# Side-chain substitutions in a minibinder against xanthine dehydrogenase

This site on xanthine dehydrogenase from Bacillales mixes exposed hydrophobic side chains with charged and polar ones. A binder has to cover the nonpolar surface while leaving the neighbouring charges either solvated or suitably paired.

Target sequence: MKTAAIYLAAGTSRRMGTDKRSLFLNGVSLGSIALKNTLLSKLDHIFIITRKGDSLHWLSAFFFLDPMVNKWSQVECEQADKGQGHSIQCGLKRALEYEADAVIILLADQPFVTADIINTLIDSYQKEHRYSFIAAENQHLPMPPILFSKQCFPLLHQLKGDQGARYVIRKSNTGKMISFQDPLLFYDVDTVEDYTLLLNKFGE

Starting minibinder, 69 residues: GLNNLPTYEGERLAELEIFRDLLRAEYRKAPPGERAALVETMTEEFYFFADGPSLSELEQVAAEVVAEN

Co-folded model of the target and the binder:
Amino acid sequence: MKTAAIYLAAGTSRRMGTDKRSLFLNGVSLGSIALKNTLLSKLDHIFIITRKGDSLHWLSAFFFLDPMVNKWSQVECEQADKGQGHSIQCGLKRALEYEADAVIILLADQPFVTADIINTLIDSYQKEHRYSFIAAENQHLPMPPILFSKQCFPLLHQLKGDQGARYVIRKSNTGKMISFQDPLLFYDVDTVEDYTLLLNKFGE
Amino acid sequence: GLNNLPTYEGERLAELEIFRDLLRAEYRKAPPGERAALVETMTEEFYFFADGPSLSELEQVAAEVVAEN
Repeated sequence: MKTAAIYLAAGTSRRMGTDKRSLFLNGVSLGSIALKNTLLSKLDHIFIITRKGDSLHWLSAFFFLDPMVNKWSQVECEQADKGQGHSIQCGLKRALEYEADAVIILLADQPFVTADIINTLIDSYQKEHRYSFIAAENQHLPMPPILFSKQCFPLLHQLKGDQGARYVIRKSNTGKMISFQDPLLFYDVDTVEDYTLLLNKFGE
Repeated sequence: GLNNLPTYEGERLAELEIFRDLLRAEYRKAPPGERAALVETMTEEFYFFADGPSLSELEQVAAEVVAEN
């Protein structure tokens, strides 16, 4: 079984006024923290979805060295700024060319999603292939990381730009939620206040 | 560095092995006269990049890489 990440890194930083992927926590950019955790997982490959022209300046230099450089590919997505659905579709195209059996949706702004969480979804799917999706869940809300099997790929192809992974979950006939009790695992950085709280709790 | 973030044993060991592979590849490419500075720089930079390994653990891996080459 082949699994690939669709690592969403093309979102806007409008609410922050700066590129949130480049913000540092203890000397490492937020986008690098999330990518490192993803690279430590059982995923076979990571497709990093960016806007066209993204230089990847927000990534730590280690990602460009062997062996890390072989575990990921940049996918420049021309319509990524018009919604998450476009980014997912760009990633899915590359995952299909890779012959992936399942994809996992991941966000660059969730630095605490660990390899263990990602591996829990992969292991659950390997044990029982009957599910069309396997989603992480906190307080009854499904959220990335979300594994989609090939059964969901037609729905993923149909996403409009303003639709995301939750739309596919609602349309699917079969799926599984795996509950994680600590909401910190899914903390995402969208505002200056979010980043300030992160620094207060985990900064030096 | 990232050592203040939540981690667990499996990630720490995986990060040590990633560091070993990264350092081994770069060490072998580097001219002999640049190798000591490379080891020091990569060890310190990886310590801040990683969130599991201690500096002493990374220094031990670095010593093992140096000894095998």

All structures and outcomes here are computed predictions, and no binding was measured. Each variant is compared with the parent, the best design up to that point, and its substitutions are carried forward only where stated. Target residues are marked as such, and all others belong to the binder.

## Helix 1 and the loop before it

The first variant combines Tyr8His and Glu11Trp. Tyr8, in the N-terminal loop, rests on target Thr114 and Asp116, while Glu11, in helix 1, hydrogen-bonds to the backbone of target Ala115. The variant is predicted to engage the target far less tightly than the parent does. It cannot be placed reliably, so crowding by tryptophan is only one possible cause.

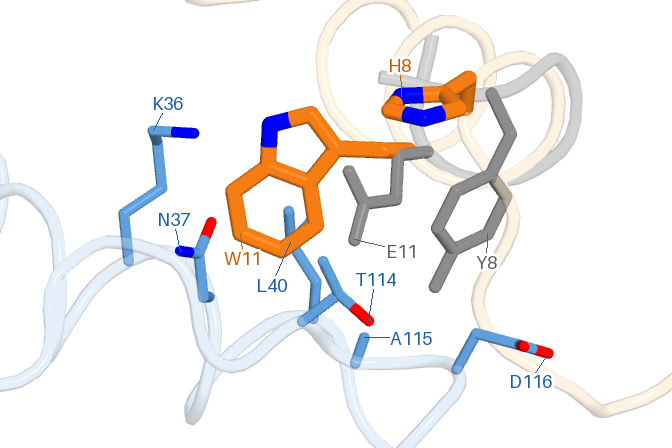
Tyr8His and Glu11Trp overlaid on the parent's pose near target Lys36, Asn37, Leu40 and Thr114 to Asp116, with old side chains gray, new ones orange and target residues blue. Here and below, any dashes link polar atoms that lie close in one sampled model; some don't hold up in repeat predictions, and the text doesn't count them.

Glu11Lys reverses the charge beside target Ala115, and the accompanying Ile18Tyr replaces a helix 1 contact with target Leu40 and Met68. Once both are made, the modelled interaction is severely undermined. No dependable binding geometry emerges. Lysine may be repelled by target Lys36, or tyrosine may overfill the space that isoleucine occupies.

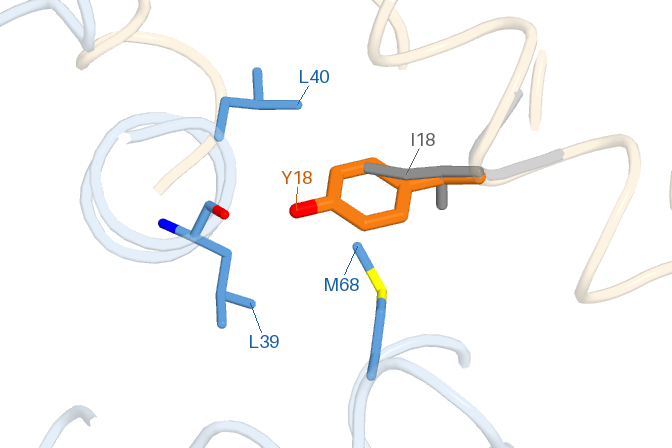
Ile18Tyr overlaid on the parent's pose, with target Leu39, Leu40 and Met68.

## Around target Lys36 and Phe62

Asp51Ser replaces a residue in the loop after helix 2 that forms a salt bridge with target Lys36. The predicted change in binding is a large increase, and this variant becomes the parent. Ser51 only grazes that lysine, which now hydrogen-bonds to the Phe49 backbone. Gly1 and Asn4 gain hydrogen bonds to the backbones of target Asn26 and Phe202, respectively, while Glu11 loses its bond to target Ala115. Since Glu15 already pairs with the lysine, a second carboxylate may cost more in desolvation and repulsion than it returns.

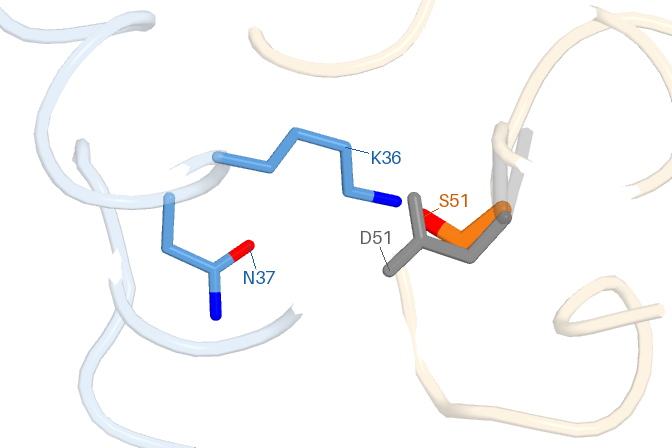
Asp51Ser beside target Lys36 and Asn37.

Leu22Trp and Phe49Trp together enlarge a residue on each helix. Leu22 touches target Phe62, Leu65, Pro67 and Met68, and Phe49 lies against target Lys36, Ser60, Phe62, Phe63 and Met68. In the prediction, this binder greatly underperforms the parent. Its placement is uncertain, but two indole rings plausibly exceed the room available.

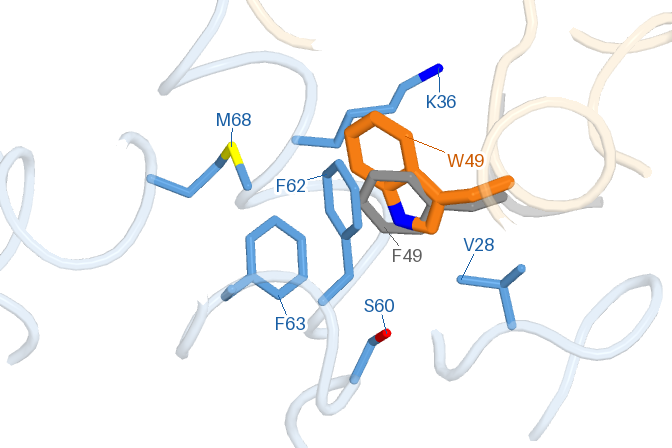
Phe49Trp among target Val28, Lys36, Ser60, Phe62, Phe63 and Met68.

Leu22Val shortens the same leucine and comes with Ala14Thr, at a helix 1 contact with target Leu40. This variant is expected to bind less tightly than the parent. Thr14 keeps its contact, whereas Val22 reaches target Leu65 and Met68 but no longer Phe62 or Pro67. Reduced hydrophobic coverage is a likely cause, although both new residues are also β-branched and less suited to a helix.

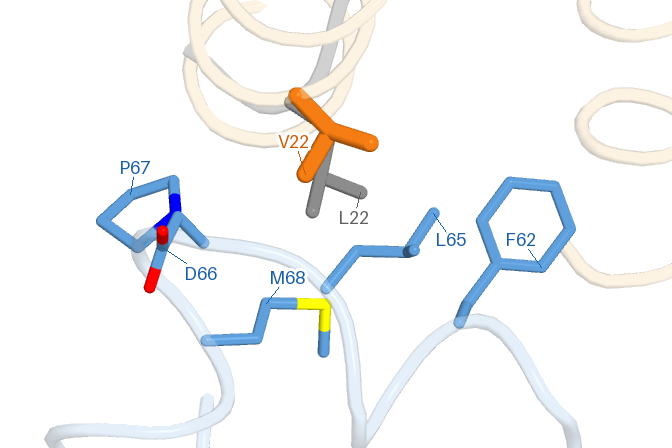
Leu22Val with target Phe62 and Leu65 to Met68.

Glu45Tyr changes a helix 2 residue lying against target Phe62, and Ala50Gln a loop residue that brushes target Lys36. With both in place, the computed interaction is much weaker. No trustworthy complex results, so the contacts cannot explain the loss.

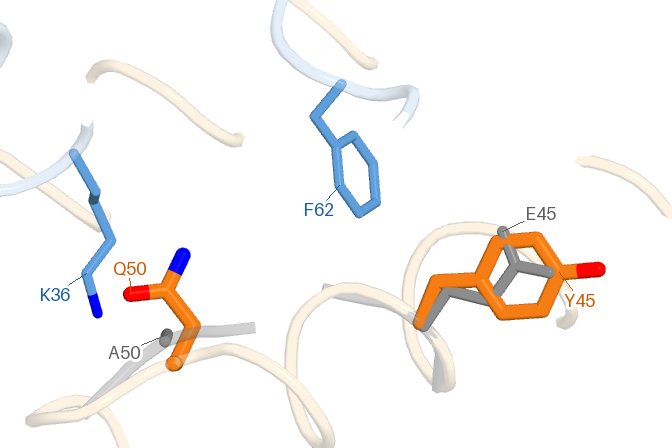
Glu45Tyr and Ala50Gln overlaid on the parent's pose, with target Lys36 and Phe62.

Phe49Trp, at the contact with target Phe62 and Phe63, is next paired with Gly1Leu. The Gly1 backbone hydrogen-bonds to target Asn26 and Glu204. Predicted binding shows a large decrease. Trp49 reaches target Val28 and hydrogen-bonds to target Ser60, but gives up target Met68 and the backbone bond to target Lys36. Leu1 keeps only part of glycine's bonding, and Asn4 loses its bond to target Phe202. Either substitution could be responsible, and the new contacts apparently do not compensate.

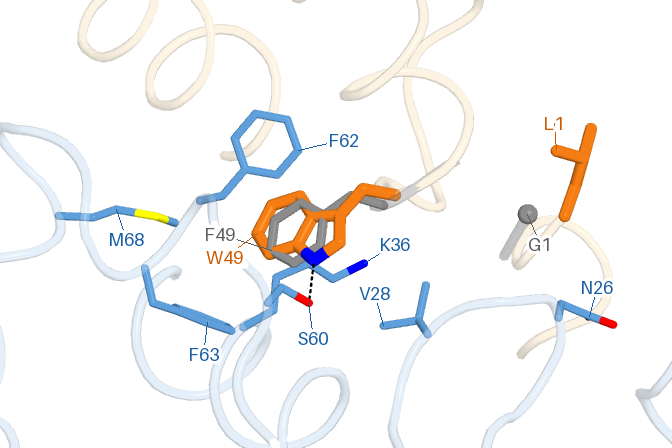
Phe49Trp and Gly1Leu with target Asn26, Val28, Lys36, Ser60, Phe62, Phe63 and Met68.

Glu15Ala shortens the helix 1 residue that pairs with target Lys36 and leans on target Leu40. The modelled binder falls far short of the parent. Ala15 scarcely reaches the leucine, and the lysine loses both its salt bridge and its bond to the Phe49 backbone. Glu15 therefore probably positions the lysine as well as balancing its charge.

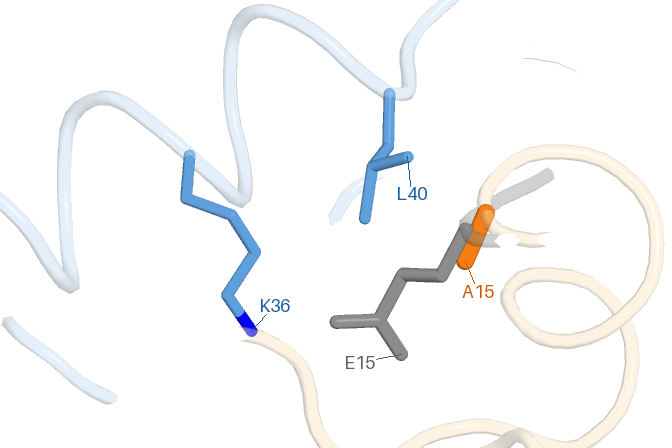
Glu15Ala with target Lys36 and Leu40.

Phe46Arg replaces a helix 2 ring that sits against target Phe62. The binder bearing it is predicted to engage the target far less tightly. It has no well-defined bound position, plausibly because a charged group is costly to bury against this nonpolar patch.

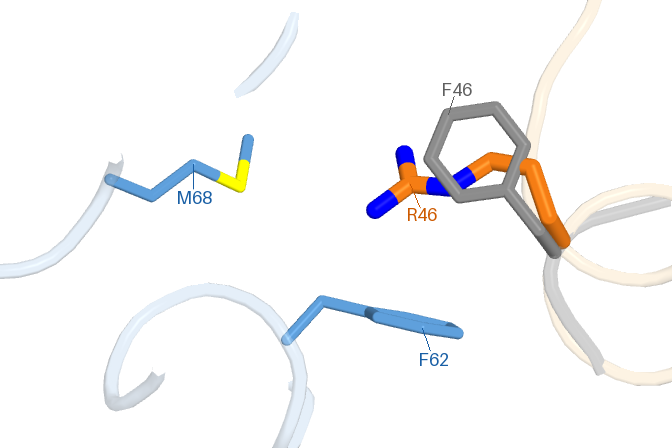
Phe46Arg overlaid on the parent's pose, with target Phe62 and Met68.

## The ends of helix 1

Glu11Met and Glu26Gln each remove a negative charge from helix 1. In the parent, Glu11 only skims target Asn37 and Leu40, and Glu26 rests on target Leu65. Once both are made, the predicted interaction is strengthened, and this variant becomes the parent. Met11 settles against target Leu40, while Gln26 keeps its leucine contact and hydrogen-bonds to the backbone of target Asp66, which Ala25 now also touches. Better nonpolar contact and less repulsion near that aspartate may both contribute.

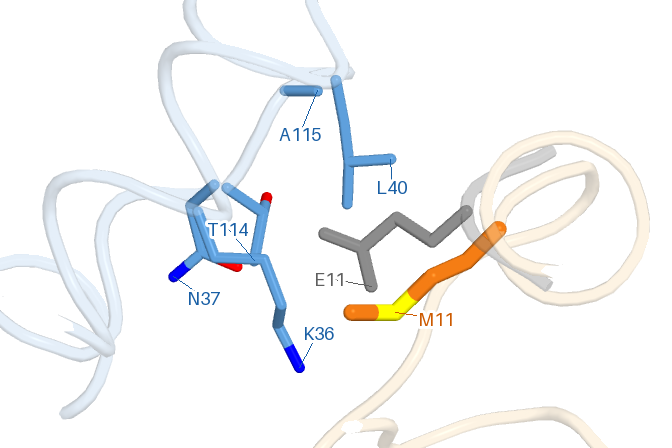
Glu11Met with target Lys36, Asn37, Leu40, Thr114 and Ala115.

## The N-terminus and helix 2

Gly1Pro and Asn3Lys alter the N-terminus, where Gly1 bonds to target Asn26 and Glu204, and Asn3 lightly touches the latter. Computed binding shows essentially no change. Pro1 keeps a backbone bond to target Asn26, Lys3 finds no stable partner, and Asn4 loses its bonds to target Asn26 and Phe202. These peripheral hydrogen bonds seem to contribute little.

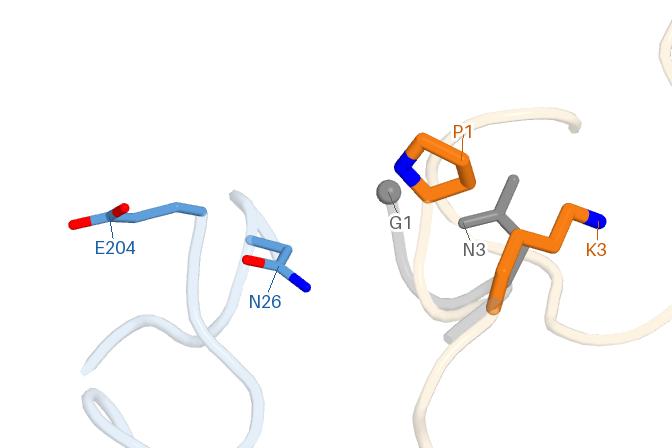
Gly1Pro and Asn3Lys with target Asn26 and Glu204.

Phe46Ile exchanges the ring against target Phe62 for an aliphatic side chain. This binder is predicted to perform far worse than the parent, and it adopts no reliable pose. Together with the arginine variant, this suggests that position 46 needs the reach or flat face of phenylalanine, beyond hydrophobicity alone.

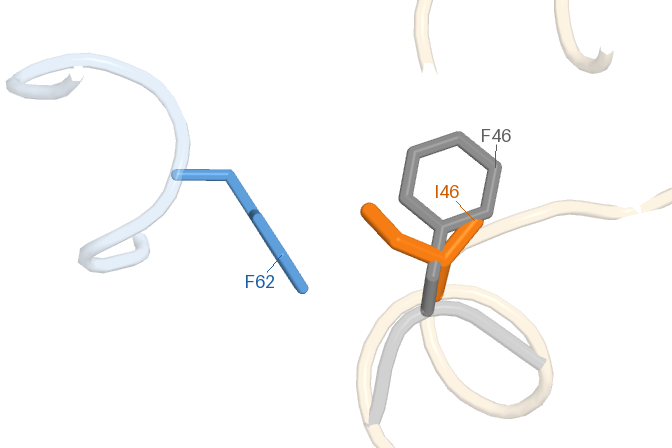
Phe46Ile overlaid on the parent's pose, with target Phe62.

Leu2Glu changes a loop contact with target Val28 and Ile33, while Phe48Trp enlarges a helix 2 residue that just reaches target Val28. The variant is expected to engage the target less tightly. Glu2 makes no lasting contact, Trp48 only brushes target Asn26 and Val28, and Gly1 loses its hydrogen bonds, although Asn3 gains one. Removing a hydrophobic anchor may loosen the terminus, but an effect of tryptophan cannot be excluded.

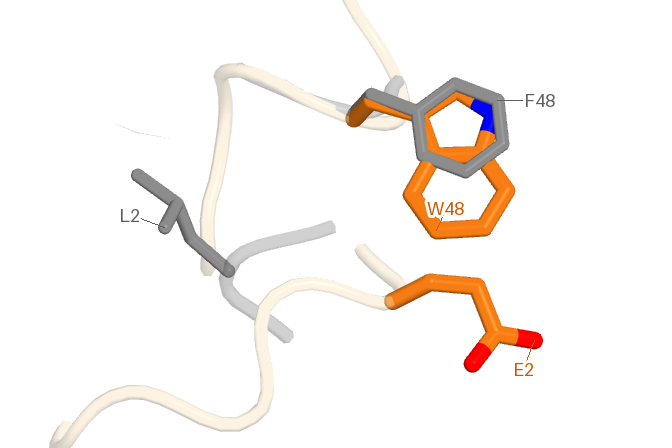
Leu2Glu and Phe48Trp with the parent overlaid on the variant's pose and no target residue near enough to draw.

## The rim of the interface

Tyr8Phe removes a hydroxyl beside target Thr114 and Asp116, and Met11Ile reshapes the contact with target Leu40. With both made, the modelled interaction is about as strong as the parent's. Phe8 meets target Leu40, Ala115 and Asp116, and Ile11 stays on the leucine. Pro6 gains target Leu184, while Gln26 loses its hydrogen bond. This edge appears to accept different nonpolar shapes.

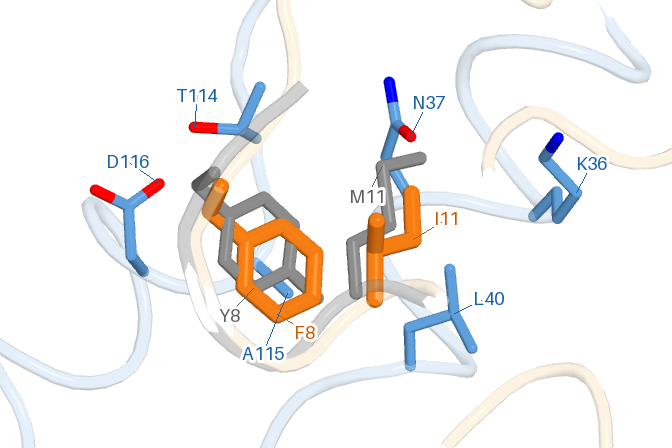
Tyr8Phe and Met11Ile with target Lys36, Asn37, Leu40 and Thr114 to Asp116.

The next variant carries Leu5Ile and Lys29Arg. Leu5, in the loop, nestles among target Leu25, Ile33, Phe112 and Phe202, and Lys29, in helix 1, forms a salt bridge with target Asp66. The predicted change in binding is negligible. Ile5 retains only the phenylalanines, Arg29 preserves the bridge, and Gln26 again loses its hydrogen bond. New contacts from Asn4 to target Phe202 and from Pro6 to target Leu184 may offset the losses.

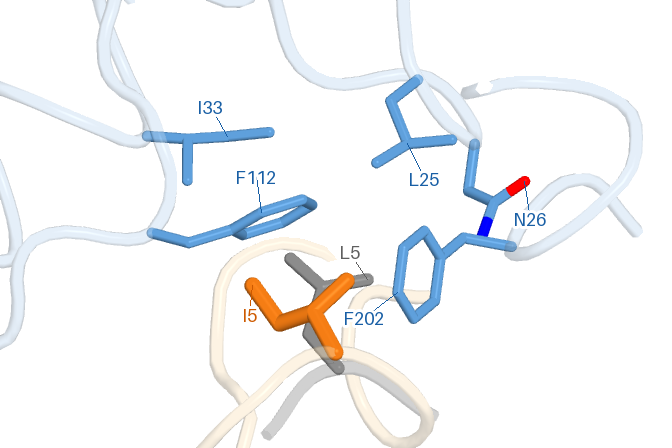
Leu5Ile with target Leu25, Asn26, Ile33, Phe112 and Phe202.

Tyr8Ser and Phe48Ile replace two rings, the first lying on target Thr114 and Asp116 and the second grazing target Val28. This binder outperforms the parent in the prediction, and both substitutions are kept. Ser8 hydrogen-bonds to target Asp116, Ile48 fits against target Gly27, and Met11 gains target Thr114 and Asp116. Asn4 and Pro6 lose contacts with target Asn26 and Phe202, respectively. Smaller side chains may let the rim fit more closely, though neither substitution is tested alone.

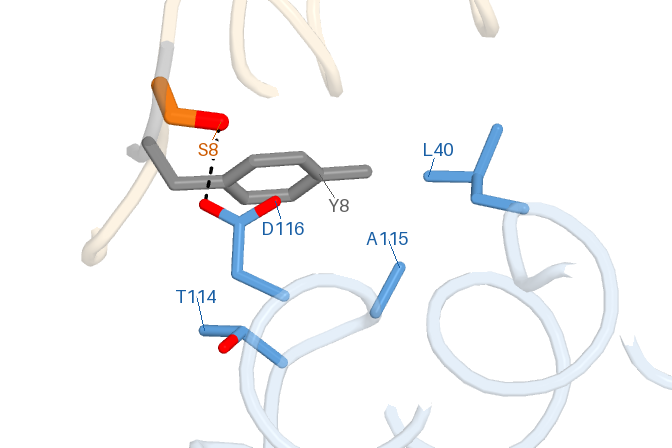
Tyr8Ser with target Leu40, Thr114, Ala115 and Asp116.

## The whole interface

The best design carries Tyr8Ser, Glu11Met, Glu26Gln, Phe48Ile and Asp51Ser, and is predicted to bind far better than the starting minibinder.

Final sequence: GLNNLPTSEGMRLAELEIFRDLLRAQYRKAPPGERAALVETMTEEFYIFASGPSLSELEQVAAEVVAEN

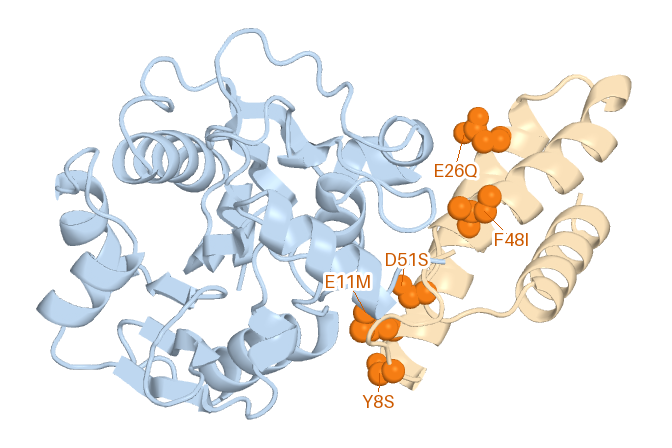
The final complex, with the target pale blue, the binder pale orange and side chains that differ from the start as orange spheres.

The predictions favor a closely fitted hydrophobic centre, with Ile18, Leu22, Phe46 and Phe49 covering the target surface around Leu40, Phe62 and Met68. The case for phenylalanine is clearest at position 46, since the other three are changed only in pairs. Target Lys36 is best served by a carboxylate at position 15 and a small neutral residue at 51, where serine hydrogen-bonds to it in the final model.

At the rim, the favored designs have nonpolar side chains at positions 2, 5, 11 and 48, neutral polar ones at 8 and 26, and a positive charge at 29 facing target Asp66. The predictions argue against enlarging or trimming the central side chains, putting a charge at position 46, removing Glu15, or placing a second acid at position 51.